A phenylalanine on a loop, offering its aromatic ring among many polar and charged neighbours, is the most distinctive residue of this site on immunity protein 50 of a Streptomyces polymorphic toxin system.

Target sequence: MELINLSDEEQGVVVRILRGGKFGEQPEYDFLEAEIIVSSHFAQGRLDLSISGYDLEVWRALLVSLSSGRSVTWLESGRSPRLIVNPEGDSGCAEISVYDAPVSQIEVTVPVSIDANWISRHRSKLDAIEREFPLI

Starting minibinder, 89 residues: GTREVVSFQGYALEVEEDENEYTFRLYDDEDGEVDEENKVGELTLYKENGKLKSKFELEKEVDPDDYRDLYEAIKTIKQIMAKRLAAAQ

Predicted complex (target, then binder):
Amino acid sequence: MELINLSDEEQGVVVRILRGGKFGEQPEYDFLEAEIIVSSHFAQGRLDLSISGYDLEVWRALLVSLSSGRSVTWLESGRSPRLIVNPEGDSGCAEISVYDAPVSQIEVTVPVSIDANWISRHRSKLDAIEREFPLI
Amino acid sequence: GTREVVSFQGYALEVEEDENEYTFRLYDDEDGEVDEENKVGELTLYKENGKLKSKFELEKEVDPDDYRDLYEAIKTIKQIMAKRLAAAQ
């Protein structure tokens, strides 16, 4: 189930929720297990990602910032990969960067074409994730 | 108590729950292995006089950058557990 899909016909970045995670045997989820995938014709990368309820709250707020054209960085420090979304000054393009913070320290930047509805689509994806994986 | 192993923020966590205490044993998870040689430390969450308390013990000295990553993982675990334990009351 995709939380983020910033892709065009050539290349892109996807964050996919794999399952809910738990620190114990309770029925409720404590966090989400996910993956971030970078794809292009010449290169592909995949990183594991843990997403908290706080991370989802931050992402919702960042979608507001993105709607005003601001560049955002999602995910805090630590061993989480960072996602940087930079809507270019002209409409129709964005730069998506993924930084593999603790292990390789490699940053991959992928330019993608985006349409006028990309923010509303990502709000809908976030709503769907929160319905499918309710967090405490 | 019940013991589970989960991956979280690049660490493998061995989680043990007892009556009033949670123990999180943190291991480096570069290969998805839980190995005592890779143990980083241990976080204990417990209630004392109705308040949630925590204690963290390092297994060994760590570089400053590794400590920063470890601190963020611990902070996030404590935040999640505080929210869960408050909701369970």

The binder surrounds that ring, target Phe23, with hydrophobic side chains from three strands and a helix, while its Gly10, Tyr11, Asp28 and Asp69 meet target Arg79 on another loop. All structures and effects on binding here come from computation and scoring, not from experiment. Each mutant is made from, and compared with, the template: the best binder so far.

## Mutant 1

Together, p.Glu4Lys in strand 1 and p.Glu72Phe in the helix give a predicted gain. Binder Glu4 lies near the like-charged target Glu25, whereas Lys4 hydrogen-bonds to the backbone of target Lys22 and Gly24, plausibly turning repulsion into attraction. Binder Phe72 rests against target Ser77 and Gly78, as the glutamate does. Neither mutation is tested alone, and both enter the template.

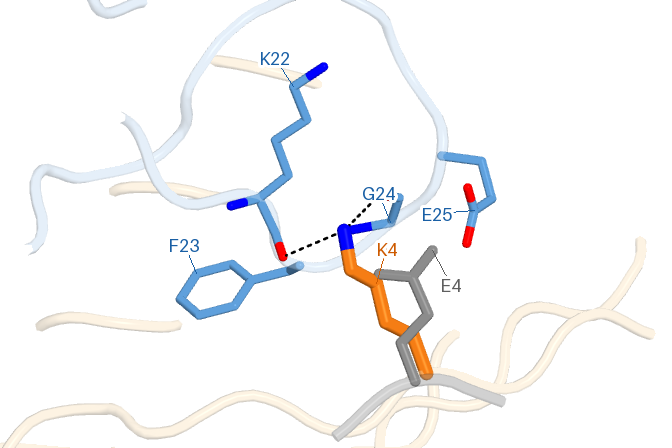
Mutation p.Glu4Lys beside target Lys22 to Glu25, with the old side chain gray, the new one orange and target residues blue. Throughout, dashed lines are the polar contacts of just the one model drawn; a bond that most other predictions lack is treated as absent in the text.

## Mutant 2

In strand 2, p.Tyr11Met is predicted to be damaging and is dropped. Methionine still touches target Arg79, but that arginine's backbone hydrogen bond shifts from binder Gly10 to Gln9, and its contact with binder Asp69 disappears. The flat tyrosine ring may position the arginine better than a flexible chain can.

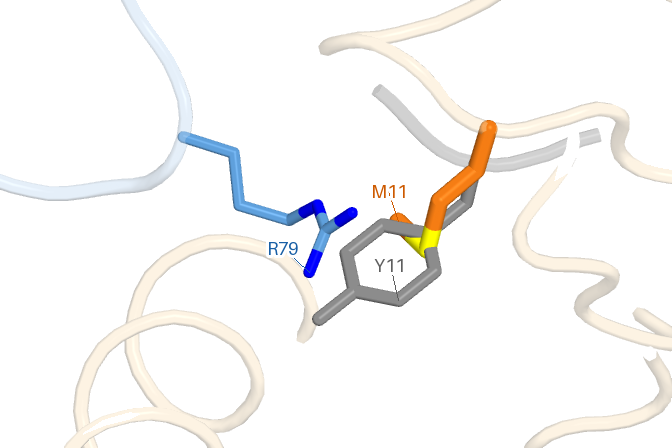
Mutation p.Tyr11Met beside target Arg79.

## Mutant 3

With the helix mutations p.Lys75Trp and p.Met81Gln, the modelled interface improves. Binder Lys75 has no stable partner, but Trp75 reaches target Tyr54, while Gln81 largely gives up methionine's contact with target Phe23. The new aromatic pairing may outweigh that sacrifice, although the effects are not separated. Both mutations are kept.

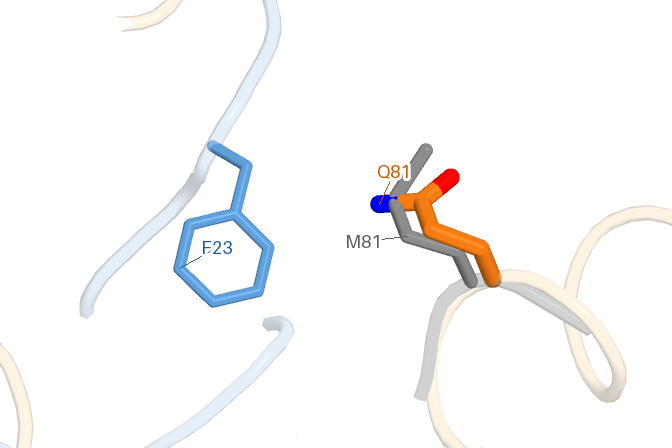
Mutation p.Met81Gln near target Phe23.

## Mutant 4

The loop mutation p.Gln9Lys is superior by the score and joins the template. Lysine preserves the main-chain hydrogen bond to target Ser50, adds packing and hydrogen bonding there, and forms a salt bridge with target Asp55. Its long, positively charged side chain seems well suited to lying along the serine and reaching the acid.

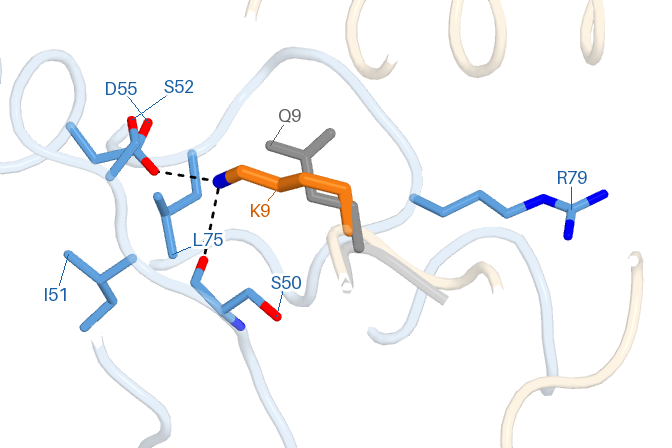
Mutation p.Gln9Lys with target Ser50, Ser52, Asp55 and Arg79.

## Mutant 5

A large predicted loss follows p.Tyr11Ala and p.Leu13Ile in strand 2, combined with p.Phe72Leu in the helix. Binder Ala11 scarcely reaches target Arg79, Ile13 loses target Phe23, and Leu72 lets go of target Tyr54, Ser77 and Gly78. Smaller or differently branched side chains probably leave gaps, even though they are hydrophobic. None is retained.

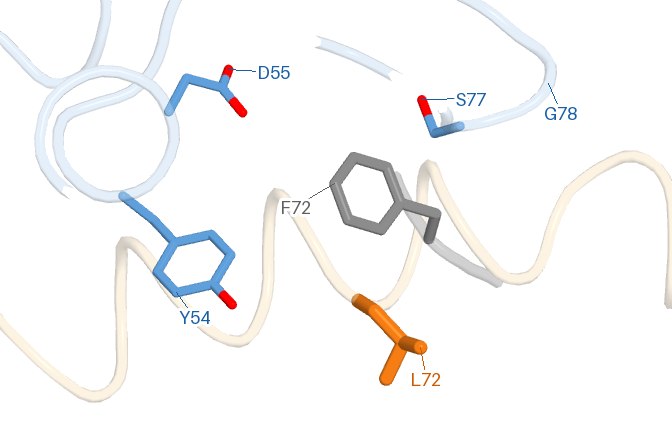
Mutation p.Phe72Leu with target Tyr54, Asp55, Ser77 and Gly78.

## Mutant 6

Combining p.Gly10Ala in a loop with p.Ile80Val and p.Lys83His in the helix is predicted to be severely damaging. Binder Ala10 touches target Arg79 but lacks glycine's backbone hydrogen bond. Binder His83 trades a salt bridge with target Glu57 for contact with target Ile136, while Val80 keeps isoleucine's partners. The lost polar bonds may be responsible, but no mutation is isolated. The template stands.

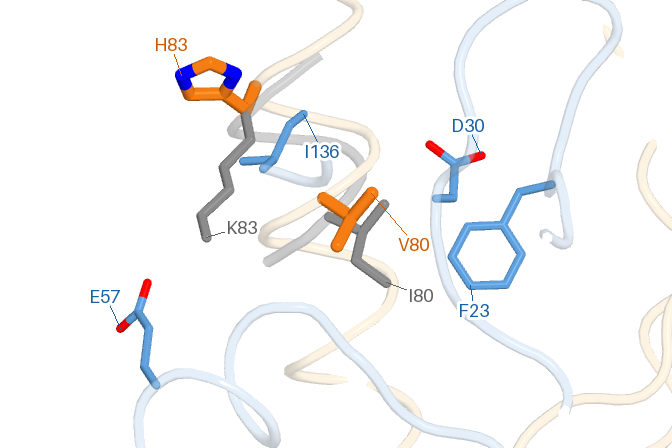
Mutations p.Ile80Val and p.Lys83His with target Phe23, Asp30, Glu57 and Ile136.

## Mutant 7

The mutant carrying p.Phe8Arg and p.Tyr11Trp in the strands and p.Ile77Phe in the helix is far inferior by the score and is discarded. It cannot be placed reliably on the target, so its contacts are unknown. In the template, Phe8 and Ile77 touch target Phe23, and Tyr11 meets target Arg79. Adding charge and bulk there could disrupt the fit.

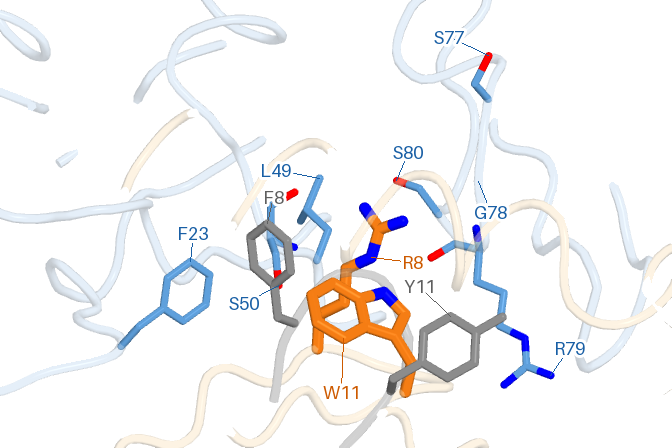
Mutations p.Phe8Arg and p.Tyr11Trp, laid onto the template's pose, near target Phe23, Ser50 and Arg79.

## Mutant 8

The loop mutations p.Lys9Tyr and p.Asp28Thr are predicted to be tolerated, with little net change. Binder Tyr9 stays against target Ser50 and replaces the salt bridge with hydrogen bonds to target Ser52 and Asp55. Binder Thr28 forfeits the salt bridge to target Arg79. The new hydrogen bonds may offset the lost charge pairs. Neither mutation is adopted.

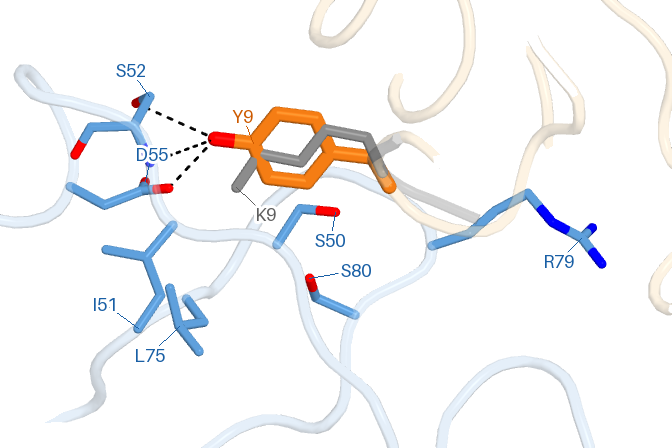
Mutation p.Lys9Tyr with target Ser50, Ser52, Asp55 and Arg79.

## Mutant 9

The modelled interface deteriorates with p.Lys9Arg in the loop and p.Asp69Asn and p.Gln81Arg in the helix. Binder Arg9 still pairs with target Asp55 but has less contact with target Ser50. Binder Asn69 keeps aspartate's contacts, and Arg81 only grazes target Gln26 and Asp30. Since new polar bonds also appear, the contacts do not clearly explain the loss. The template is unchanged.

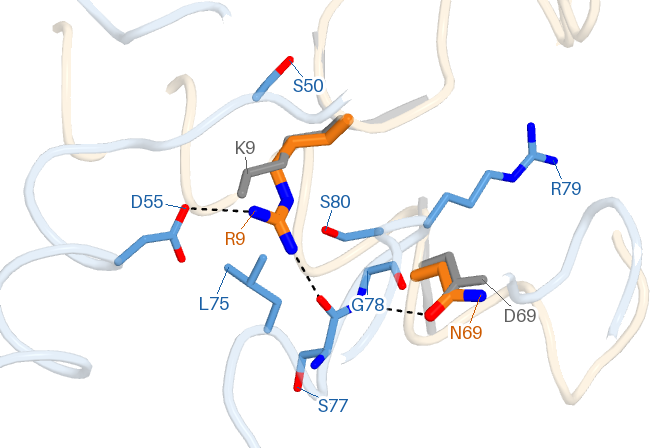
Mutations p.Lys9Arg and p.Asp69Asn with target Ser50, Asp55 and Ser77 to Ser80.

## Mutant 10

The strand mutations p.Ser7Ile and p.Leu13Tyr bring a predicted loss and are set aside. Binder position 7 remains at the margin of the interface. Tyr13 loses leucine's contact with target Phe23, and binder Ile80 also parts from that ring. A larger, hydroxyl-bearing side chain may fit poorly in this hydrophobic cluster.

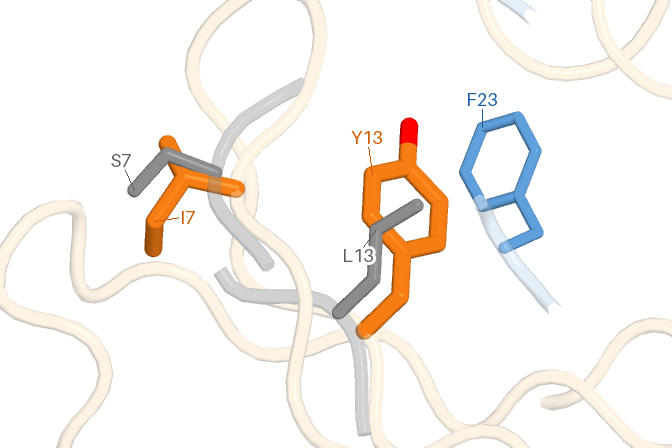
Mutations p.Ser7Ile and p.Leu13Tyr with target Phe23.

## Mutant 11

Introducing p.Ser7Lys in strand 1 with p.Tyr22Phe and p.Leu26Ile in strand 3 is predicted to be advantageous. Unlike serine, binder Lys7 can form a salt bridge with target Asp48. Binder Phe22 settles against target Phe23 and Gly24, where tyrosine only brushes the glycine, and position 26 stays out of contact. Either the charge pair or the closer nonpolar fit could explain the gain. All three mutations pass into the template.

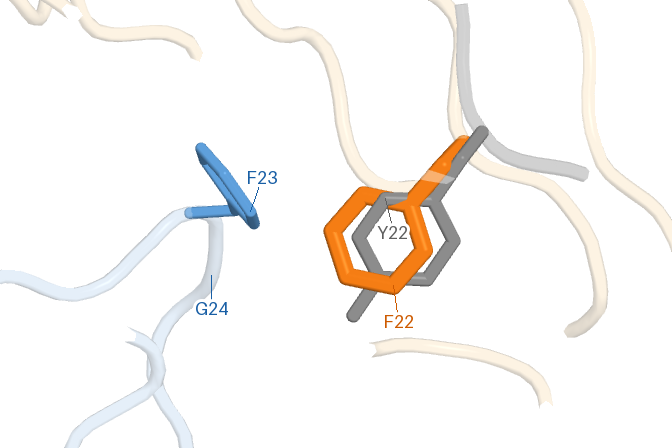
Mutation p.Tyr22Phe beside target Phe23 and Gly24.

## Mutant 12

On its own, the helix mutation p.Ile80Ser is inferior by the score. Isoleucine lies against target Phe23 and Asp30, whereas serine hydrogen-bonds to the aspartate and leaves the ring, as does binder Val15. New polar bonds here and nearby apparently cannot repay the lost hydrophobic packing, so the template keeps Ile80.

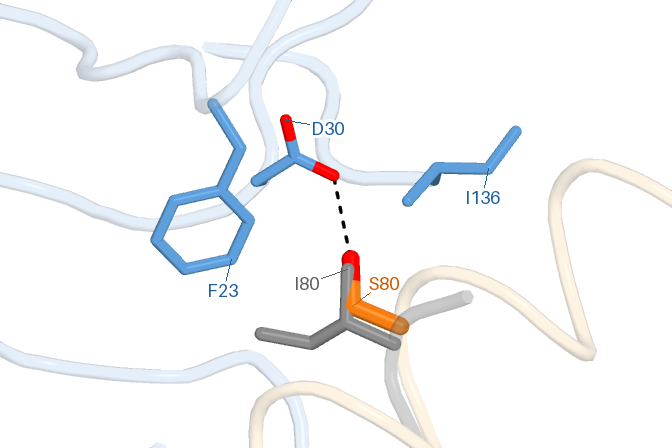
Mutation p.Ile80Ser with target Phe23, Asp30 and Ile136.

## Mutant 13

The score is essentially unmoved by p.Thr2Asn in strand 1 with p.Glu30Leu and p.Asn38Leu in loop positions. Binder Asn2 adds a hydrogen bond to target Glu25, Leu30 touches target Val103 as glutamate does, and position 38 has no partner either way. A peripheral hydrogen bond may be worth little where water competes. These mutations are not carried forward.

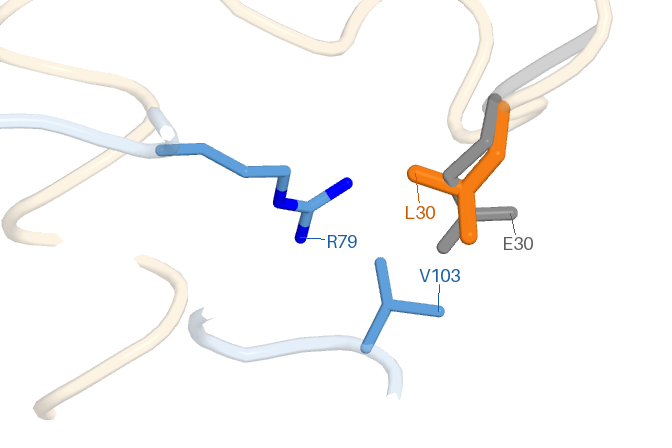
Mutation p.Glu30Leu with target Arg79 and Val103.

## Mutant 14

With p.Phe8Lys and p.Glu17Gln in the strands and p.Ile80Met in the helix, the modelled interface deteriorates sharply. No trustworthy arrangement of the complex emerges, and the template is retained. Its Phe8 nestles among target Phe23, Phe31 and Ser50, its Glu17 bonds to the backbone of target Glu25, and its Ile80 flanks target Phe23. As in mutant 7, a charge replacing Phe8 is a plausible but unisolated cause.

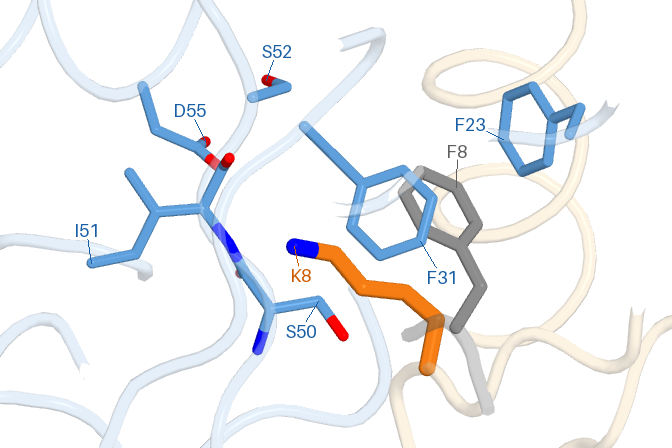
Mutation p.Phe8Lys, laid onto the template's pose, near target Phe23, Phe31 and Ser50.

## Mutant 15

Pairing p.Glu30Leu in a loop with p.Gln79Leu in the helix is predicted to be neutral. Binder Leu30 again preserves the contact with target Val103, and Leu79 leans on target Tyr54, which glutamine only skims. This extra contact may bury too little surface to matter. Neither mutation is kept.

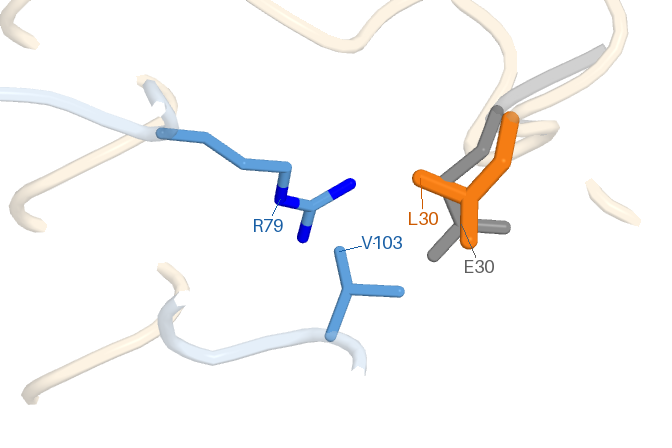
Mutation p.Glu30Leu near target Val103 and Arg79.

## Mutant 16

The helix mutations p.Ile74Val and p.Gln79Leu yield no appreciable predicted gain or loss. Binder position 74 does not engage the target before or after, and this time Leu79 hardly reaches target Tyr54, suggesting that its contact is marginal. The template stays as it is.

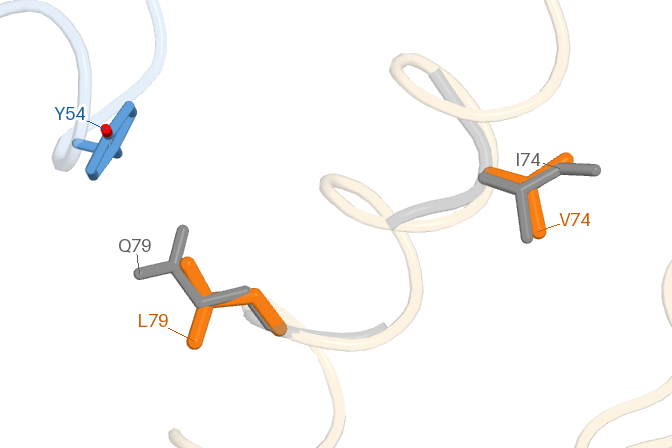
Mutations p.Gln79Leu and p.Ile74Val with target Tyr54.

## The resulting design

The best design is mutant 11, which carries p.Glu4Lys, p.Ser7Lys, p.Gln9Lys, p.Tyr22Phe, p.Leu26Ile, p.Glu72Phe, p.Lys75Trp and p.Met81Gln. It is far superior to the start by the score, and its interface is predicted with confidence.

Final sequence: GTRKVVKFKGYALEVEEDENEFTFRIYDDEDGEVDEENKVGELTLYKENGKLKSKFELEKEVDPDDYRDLYFAIWTIKQIQAKRLAAAQ

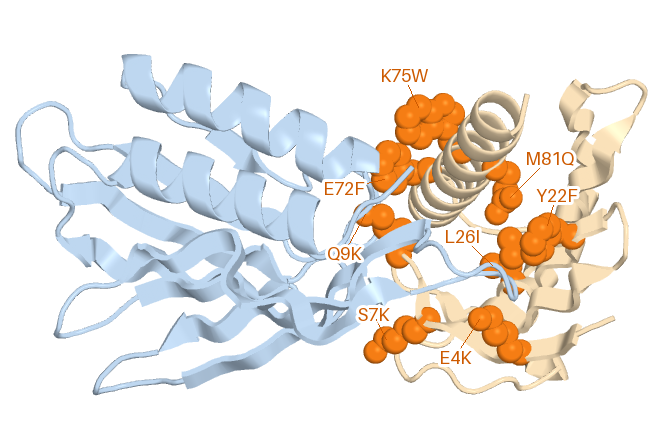
The final complex, with the target pale blue, the binder pale orange and side chains that differ from the start as orange spheres.

The predictions favor a close hydrophobic enclosure for target Phe23, built from binder Val6, Phe8, Leu13, Val15, Phe22, Phe24, Ile77 and Ile80. Alongside it they favor binder Gly10 and Tyr11 at target Arg79, and large aromatics at binder positions 72 and 75 for target Ser77, Gly78 and Tyr54, although those two are tested only in combinations.

Around this core, the favored design matches the target's charges. Binder Lys7, Lys9, Lys83 and Arg84 meet target Asp48, Asp55, Glu57 and Asp30 respectively, binder aspartates flank target Arg79, and Lys4 replaces an acid near target Glu25. A hydrogen-bonding tyrosine also appears acceptable at binder position 9.

The predictions argue against shrinking binder Ile80 to a polar residue or replacing the ring of Tyr11 and, less directly, against a charge at position 8 or a different shape at position 13. Extra leucines at binder positions 30, 38 and 79 bring no evident modelled benefit.